# Shaping a minibinder around a schistosome tegument antigen

A tryptophan flanked by arginine and lysine is the landmark of this site on a tegument antigen from Schistosomatidae, the blood flukes. It offers a binder a broad aromatic face with positive charge on either side.

Target sequence: MDLLKSISWLIKEKKRWKTLFDPESTGRITLEKFSEVLGLQEEVINIQTAIQGNEMHDVNVIQSDMNTKMKLTICGLIDEGILIYHDDLKLVEFLKDELDKYFGKLWNVIIIYGRYWSRYCHETGYNFCFIKDDRIFLVYKIPDI

Starting 63-residue minibinder: SLVLNMDFDKLGDDPRAVAEELRRQMSPREFMDFARFLARAYKNGELTREGRELFEAVKEELN

A model of the two together, with the target as the first chain:
């Protein structure tokens, strides 16, 4: 292997990311291209919608004792789920599975259209009921016993 | 429609520098959402070499 070929290889390896992300040297890259290079092709639509729809003005809290970090996490999961799942049953299954995985078991997720009356128990700090778009989400966790 | 301002001549092949720049351009919620998408793709074996390198750097930025 001659020296010039080895030097050329080293130069190409040092600019691997530049060559993949911005070969035209514009200093700009679309989120679509960025995600494609990373292997996020299936997630591009979800990423774009999450960023573009980052306002939470379509969320009206009905009742909650949940801390702000957890409420924001749940809203983010719902935004992701709405983009992926068009069936309300699949949407609630997704939300429950994610919540059970990351925040402990025994979560309940209910989508309600219209008026309702309810009485339920929940672990302190784990109740979040809100309106998003045209439906009510009732999200709460009961104690592990 | 979303465009990232990324100067790879300055950032080089440094996943930590790229992750820091992404954190600067995104809100905390947007960055957390992006990290979750990376984690899902990692779990499903979908990330490229660069995707895996960035995922490790992004995890470091999240405390």
């Amino acid at each position: 292997m001659d020296l010039l070929k080895s030097i050329s290889w080293l130069i190409k390896e040092k600019k691997r990311w530049k060559t993949l992300f911005d070969p035209e040297s514009t200093g700009r890259i679309t989120l679509e291209k960025f995600s494609e290079v990373l292997g996020l092709q299936e997630e591009v639509i979800n990423i774009q919608t999450a960023i573009q729809g980052n306002e939470m003005h379509d969320v009206n809290v009905i009742q909650s004792d949940m801390n702000t970090k957890m409420k924001l996490t749940i809203c983010g999961l719902i935004d992701e789920g709405i983009l992926i799942y068009h069936d309300d049953l699949k949407l609630v299954e997704f939300l429950k599975d994610e919540l059970d995985k990351y925040f402990g078991k025994l979560w309940n997720v209910i989508i309600i259209y219209g008026r309702y009356w309810s009485r339920y128990c929940h672990e302190t700090g784990y109740n979040f009921c809100f309106i998003k778009d045209d439906r009510i989400f009732l999200v709460y966790k009961i104690p592990d016993i | 429609s979303l465009v990232l301002n990324m100067d790879f001549d300055k950032l080089g092949d440094d996943p930590r520098a790229v992750a820091e720049e992404l954190r600067r351009q995104m809100s905390p919620r947007e960055f957390m959402d992006f990290a979750r998408f990376l984690a899902r793709a990692y779990k499903n074996g979908e990330l490229t070499r660069e995707g895996r390198e960035l995922f490790e750097a992004v995890k470091e930025e999240l405390n």

All structures and effects on binding here come from a model, and none has been measured at the bench.

The binder has a short strand and three helices. The strand pairs with the target backbone from G27 to L31, while the following loop and helices 1 and 3 surround target W17. Each variant is compared with the template, the best design up to that point. Edits always refer to the binder, and target residues are labelled as such, since both chains have an F34 and an L38.

## 1. Arginines on helices 2 and 3

The first variant combines R36->E, R40->V, A41->V and R49->V. R40 and R49 form salt bridges with target E80 and E13, respectively, while R36 and A41 only graze the surface.

The predicted effect is strongly negative, and no reliable bound arrangement emerges. Losing the salt bridges is a plausible cause, though no single edit can be blamed.

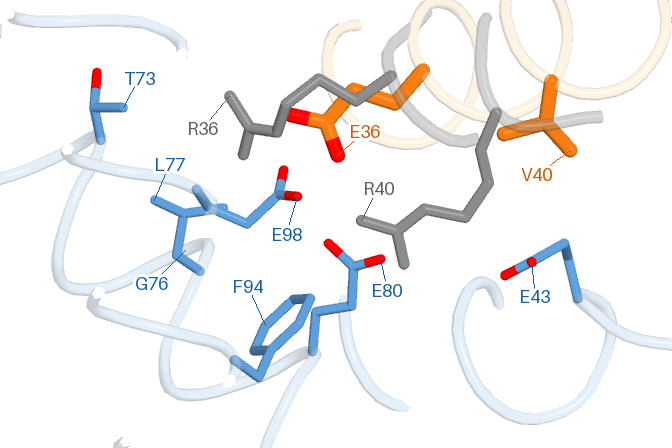
R36->E and R40->V overlaid on the template pose near target L77 and E80, with old side chains gray, new ones orange and target residues blue. Here and below, any dashes link polar atoms that lie close in one sampled model; the discussion ignores those that don't recur across predictions.

## 2. The N-terminus

L2->I changes a residue that lies against target L31 and shares a backbone hydrogen bond with it.

The prediction is essentially unchanged, so the template stays. I2 keeps both interactions and also reaches target I51, suggesting that either branched hydrocarbon will serve.

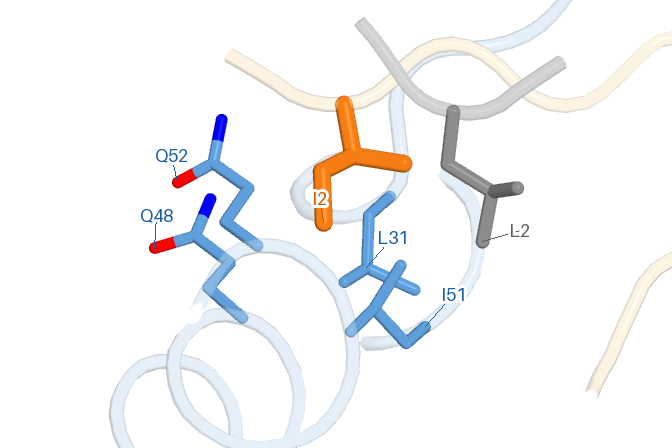
L2->I beside target L31 and I51.

## 3. Nonpolar helix faces

Next come E30->K, F34->I, L38->I and L54->H. E30 has no consistent partner, but the other three together cover target F34, L38 and L40.

This variant badly underperforms in silico and cannot be placed on the target with confidence. Removing an aromatic ring and introducing a polar histidine probably makes a poor match for this greasy patch.

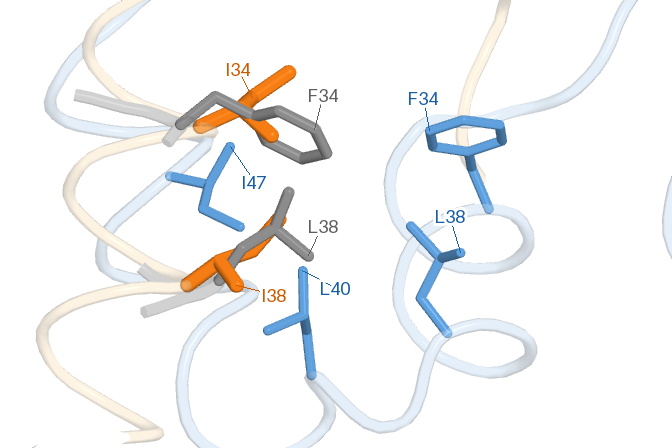
F34->I and L38->I overlaid on the template pose near target F34, L38 and L40.

## 4. Mostly loops

This variant carries F8->L, D13->M, K43->G and L47->F. F8 nestles against target W17, K18 and F21, and D13 hydrogen-bonds to the backbone of target R16 and W17. K43 and L47 make little or no contact.

The result is a large predicted loss, with no trustworthy pose to inspect. Methionine cannot reproduce aspartate's hydrogen bonding, and glycine tends to loosen helices, so several causes are possible.

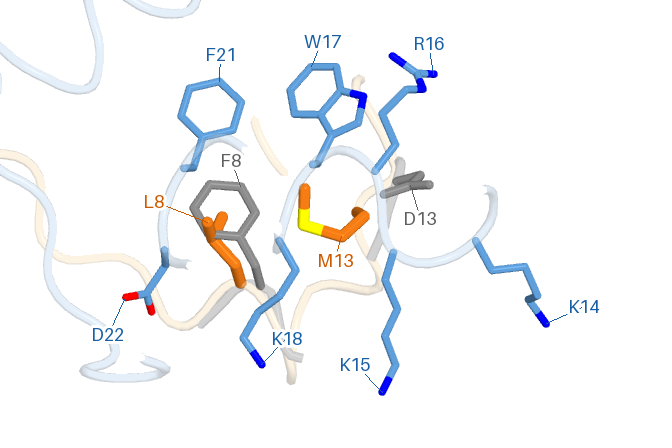
D13->M and F8->L overlaid on the template pose around target R16, W17 and F21.

## 5. Glutamate to tryptophan

E50->W replaces a residue that touches target R16, W17 and L20 and forms a salt bridge with that arginine.

The edit is expected to hurt. The binder shifts, leaving W50 against target I7, S8 and I11, and D13 also loses its hold on target R16. The acid likely helps position the binder on this basic stretch.

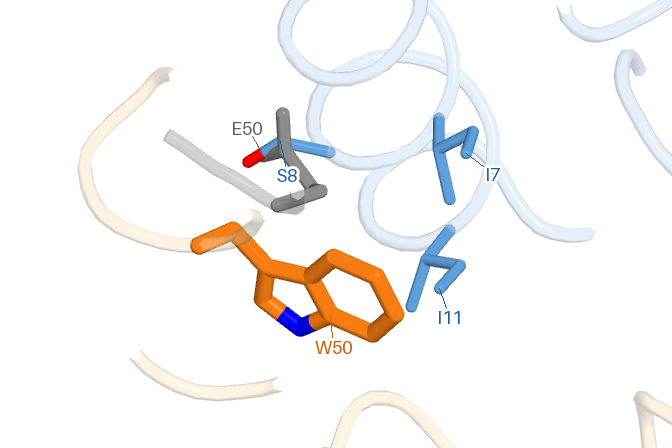
E50->W near target I7, S8 and I11, with the old binder overlaid on the new pose.

## 6. Tyrosines and lysines

Here the edits are L4->Y, F8->Y, R36->K and A41->K. L4 pairs with the backbone of target I29 and touches target F34, and F8 sits by target W17, K18 and F21. R36 and A41 are peripheral.

The predicted effect is sharply negative, and the binder's placement becomes uncertain. The tyrosines may be too large or polar for their nonpolar surroundings, although the lysines could also contribute.

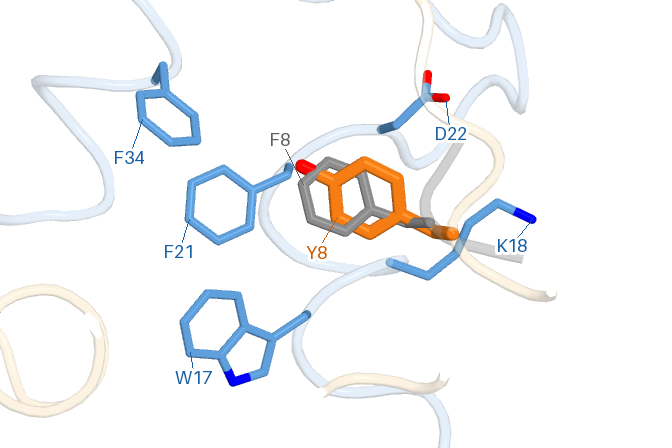
F8->Y overlaid on the template pose beside target W17, K18 and F21.

## 7. Around the target's tryptophan

D7->T, D9->M, V18->L and E53->Q arrive together. D9 and E53 form salt bridges with target K18 and R16, respectively. V18 and E53 touch target W17, while D7 has no regular partner.

The variant underperforms in silico. L18 reaches target F21, but both salt bridges disappear, the pose moves and L2 leaves target L31. The extra nonpolar contact apparently cannot make up for these losses.

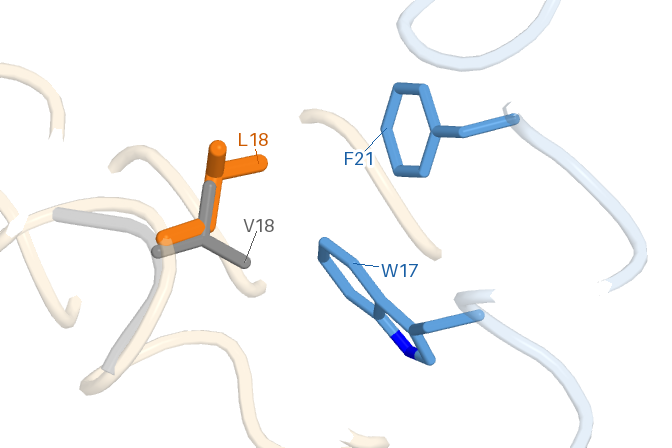
V18->L beside target W17 and F21, with the old binder overlaid on the new pose.

## 8. Phenylalanine to arginine

F37->R changes a helix 2 residue that only brushes target L40.

This brings a large predicted gain, and the variant becomes the template. R37 lies along target L40 and E43 and hydrogen-bonds to target S35 and the backbone of target Q41. Elsewhere, L4 and M26 gain contact with target L31.

Arginine probably suits this spot because its hydrocarbon stem can rest on the leucine while its charged tip reaches polar groups. Phenylalanine has no comparable way to donate hydrogen bonds.

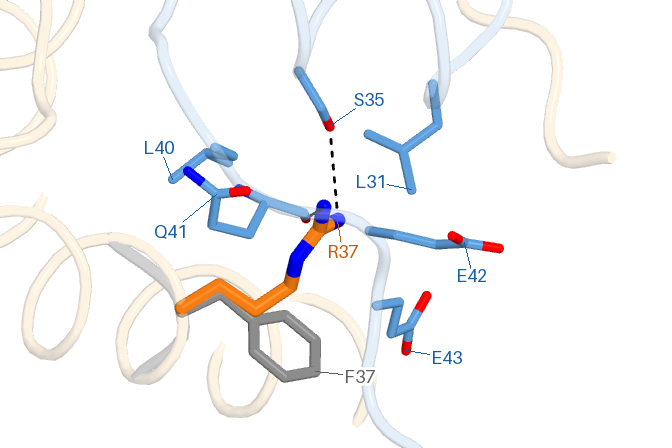
F37->R among target S35, L40, Q41 and E43, with the old binder overlaid on the new pose.

## 9. Across the interface

The next edits are V3->Y, F8->I, R36->N and L54->V. In the new template, R36 forms salt bridges with target E80 and E98. V3 touches target R28, F8 meets target W17, K18 and F21, and L54 covers target F34 and L38.

Together they are expected to hurt considerably. The pose shifts, N36 has no lasting contact, I8 misses target W17 and V54 misses target F34. The shorter side chains seem unable to span the same gaps.

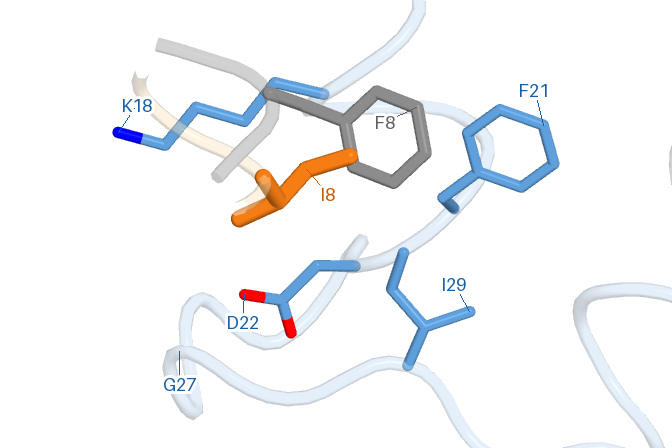
F8->I near target K18, F21 and I29, with the old binder overlaid on the new pose.

## 10. The loop before helix 3

E46->T alters a residue that leans on target Q41 and hydrogen-bonds to it.

The predicted effect is neutral, and the template is kept. T46 bonds to the backbone of target G39 instead, which looks like an even trade.

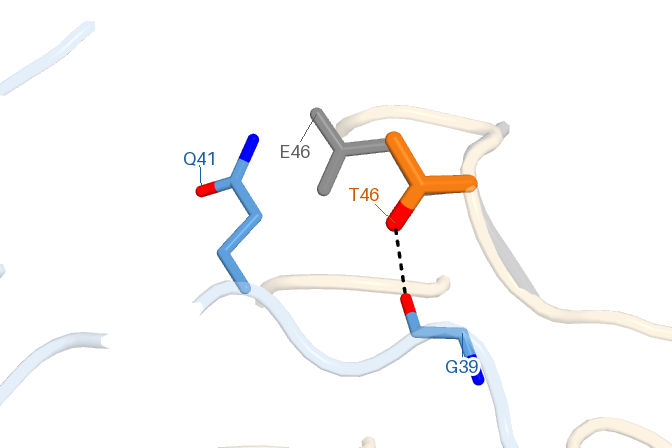
E46->T beside target G39 and Q41.

## 11. A larger aromatic

F55->W enlarges a helix 3 ring that rests on target L83 and I84.

A predicted loss follows. W55 retains only target L83, and on helix 2, M32 loses target F94 while R29 loses its salt bridge to target E98. The bigger ring may disturb how the neighboring helix sits.

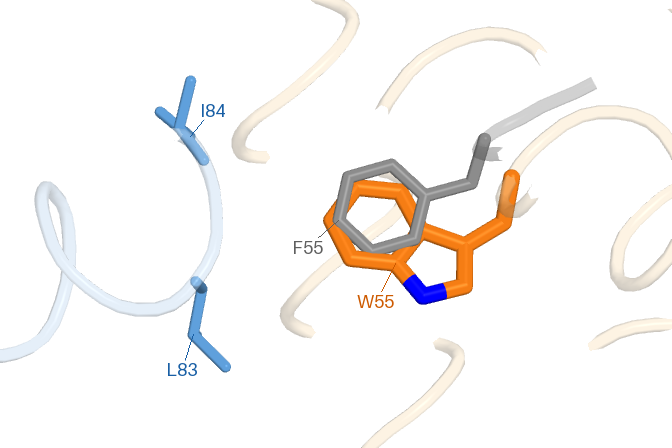
F55->W next to target L83 and I84.

## 12. Alanine to histidine

A39->H replaces a methyl group tucked against target E80, L83 and I84.

The predicted effect is negative. H39 no longer contacts target I84, Y42 parts from target L83, and K43 loses its salt bridge to target D79. A small residue probably lets helix 2 approach more closely.

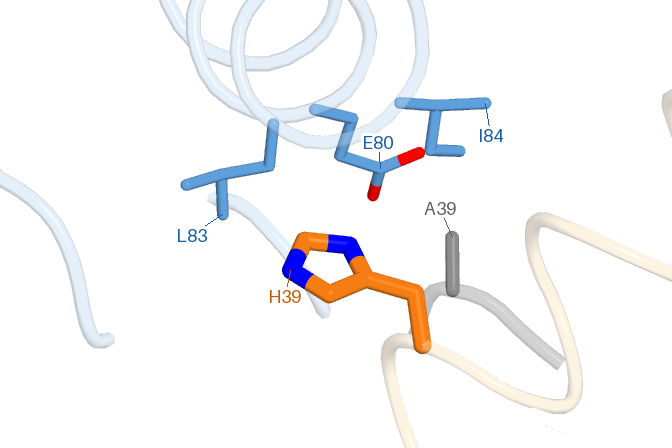
A39->H against target E80, L83 and I84.

## 13. Serine in the strand

M6->S changes a residue whose only consistent contact in this template is a backbone hydrogen bond with target G27.

In silico, serine underperforms. The backbone bond survives, but binder L4, M26 and F34 all lose touch with target L31. The contacts at position 6 do not explain the result, though a longer nonpolar side chain may support nearby packing.

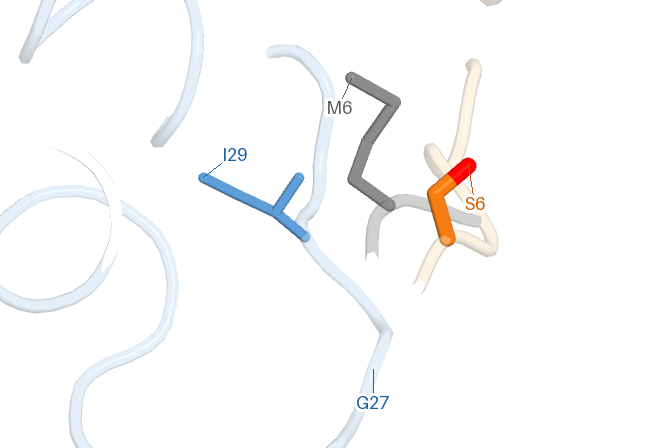
M6->S near target G27 and I29.

## 14. Redistributing aromatic rings

This variant combines F8->V, D13->W, T48->Y and G51->W. F8 and D13 both contact target W17. T48 hydrogen-bonds to the backbone of target V37 and L38, and G51 just skims the latter.

The predicted loss is large. Both new tryptophans find target F21, but the hydrogen bonds from positions 13 and 48 vanish, and V8, P15 and V18 all lack contact with target W17. Added bulk seems a poor substitute for small, well-placed polar groups.

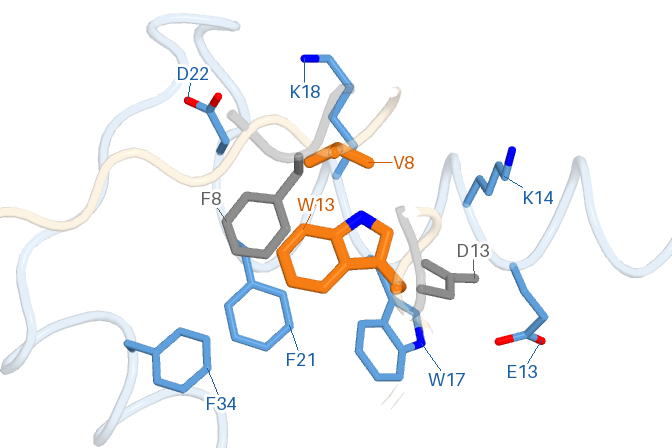
D13->W and F8->V around target W17, K18 and F21.

## 15. Strand, loops and helix 1

Now L2->I, M6->L, R23->Q and E46->T are combined. L2 and M6 pair with the backbone of target L31 and G27, respectively. E46 bonds to target Q41, and R23 has no stable target contact.

The predicted effect is positive, and all four edits enter the template. L6 keeps its backbone bond and adds contact with target F34, T46 bonds to the backbone of target G39, and A41 settles against target L40.

Since the edits at 2 and 46 are neutral when tried alone, leucine's nonpolar contact is an appealing explanation. However, no variant separates it from R23->Q or from a combined effect.

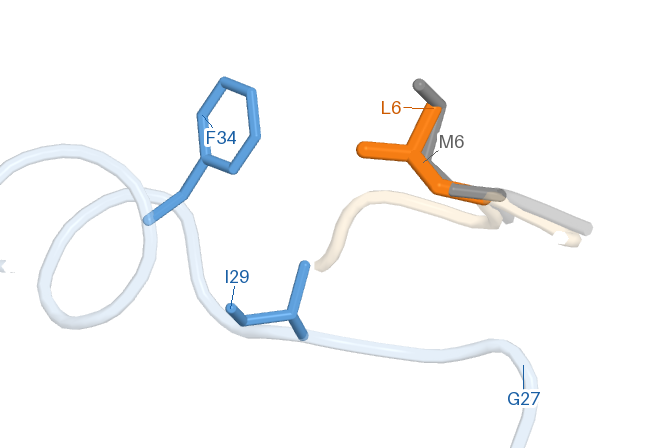
M6->L beside target G27, I29 and F34.

## 16. Rearranging charges

The edits are L6->R, R29->E, R40->K and A41->T. L6 contacts target G27 and F34, R29 lies near the like-charged target K101, R40 pairs with target E80, and A41 touches target L40.

This set is expected to hurt badly. K40 keeps the salt bridge and T41 keeps its contact, but R6 and E29 find no steady partners. The binder shifts, and I2 and V3 lose their contacts. A charge facing target F34 may be unseating the strand.

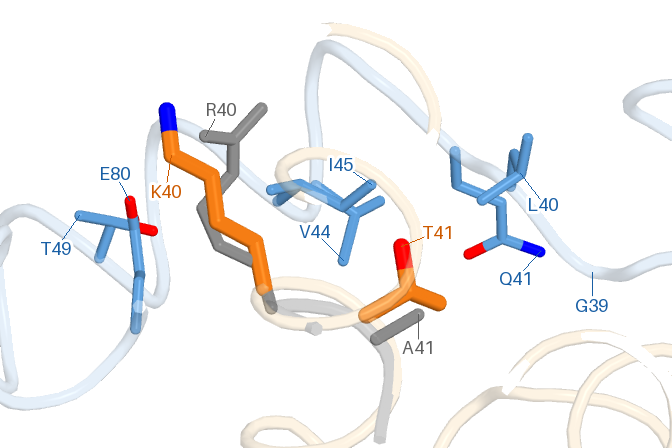
R40->K and A41->T near target L40 and E80.

## 17. Smaller side chains

F8->D, F34->A, R36->G and T46->V come next. F8 adjoins target W17, and binder F34 spans target L31, F34, L38 and L40. R36 bridges target E80 and E98, while T46 bonds to target G39.

The variant underperforms by a wide margin in silico. V46 reaches target V44 and Q48, but D8 and A34 disengage and G36 hardly makes contact. Stripping side chains from three separate patches likely removes too much of the interface.

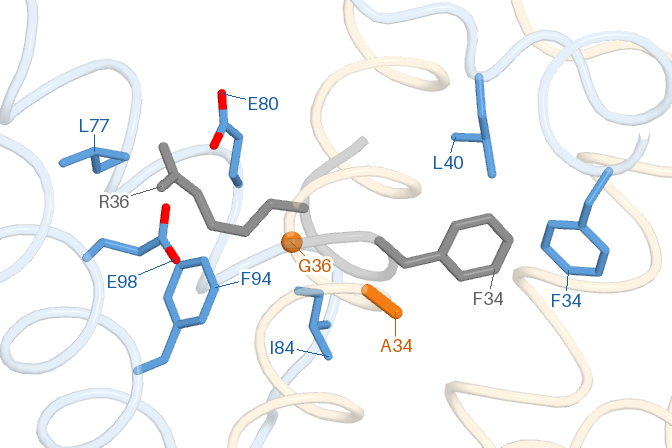
R36->G and F34->A near target F34, L40, E80 and E98.

## 18. From helix 2 to the C-terminus

This variant has M32->I, L47->V, E53->Y and L62->Q. M32 touches target F94, L47 grazes the surface, and L62 meets target I84 and Y85. E53 forms a salt bridge with target R16 and a hydrogen bond with target W17.

A large predicted loss results. I32 and Q62 keep their partners, but Y53 makes neither polar interaction, and R49 and E50 no longer rest against target R16. That points toward the missing acid, without isolating it.

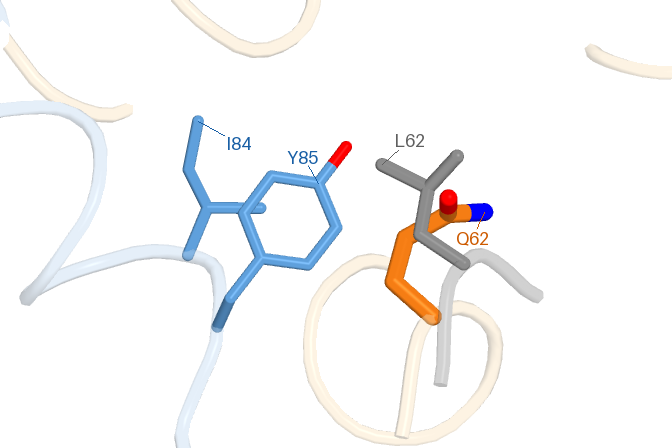
L62->Q beside target I84 and Y85.

## 19. Exchanging large side chains

Here F8->W joins F34->I, R36->F and L54->Y. F8 lies against target W17, K18 and F21, binder F34 and L54 share target F34 and L38, and R36 pairs with target E80 and E98.

The predicted effect is strongly negative. W8 adds a hydrogen bond to target D22 and Y54 reaches target W17, but I34 holds only target L31 and F36 cannot form salt bridges. The new contacts probably fail to offset the lost central packing and charge pairing.

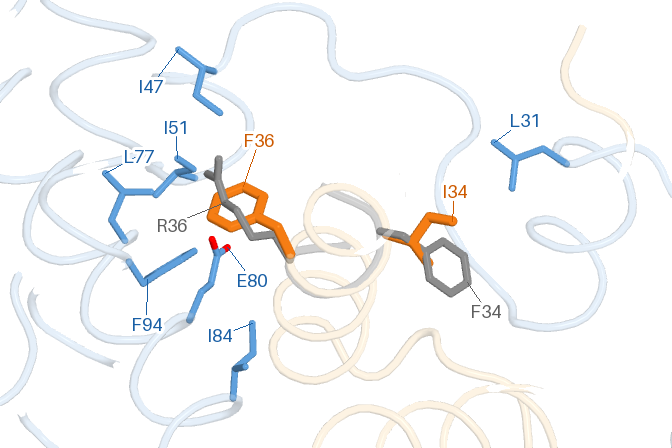
R36->F and F34->I near target L31, I47, E80 and F94.

## What this target wants

The best design is variant 15, a large predicted gain over the start, with a confidently modelled interface. It carries L2->I, M6->L, R23->Q, F37->R and E46->T.

Final sequence: SIVLNLDFDKLGDDPRAVAEELQRQMSPREFMDFARRLARAYKNGTLTREGRELFEAVKEELN

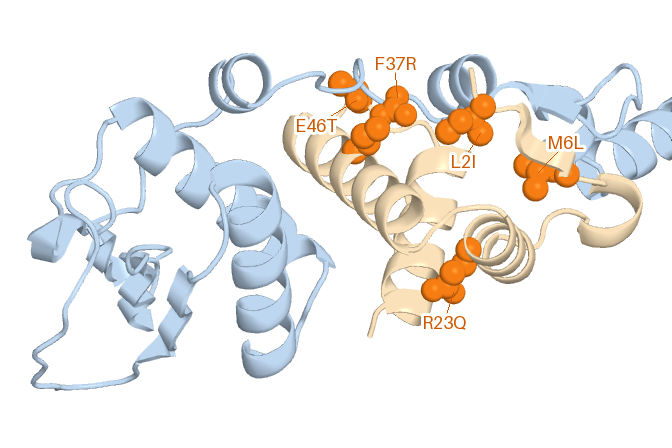
The final complex, with the target pale blue, the binder pale orange and side chains that differ from the start as orange spheres.

The predictions favor a nonpolar center. Binder positions 2, 4 and 6 pair with the target backbone and carry aliphatic side chains, while binder F34 and L54 cover the patch around target F34 and L38. F8 fits beside target W17 and F21. Every replacement at 8, 34 or 54 accompanies a large predicted loss, though always alongside other edits.

Around that center, the predictions favor matched polar groups. Acids at binder 9, 50 and 53 face target K18 and R16, and arginines at 36 and 40 face the acidic patch of target E80 and E98. D13 and T48 supply short hydrogen bonds to the target backbone. The clearest single predicted gain is arginine at 37, which reaches past target L40 to target S35 and Q41.

Single edits argue against histidine at the snug position 39, serine at 6, and tryptophan at 50 or 55. Overall, the predictions favor keeping salt bridges and backbone hydrogen bonds over trading them for aromatic bulk.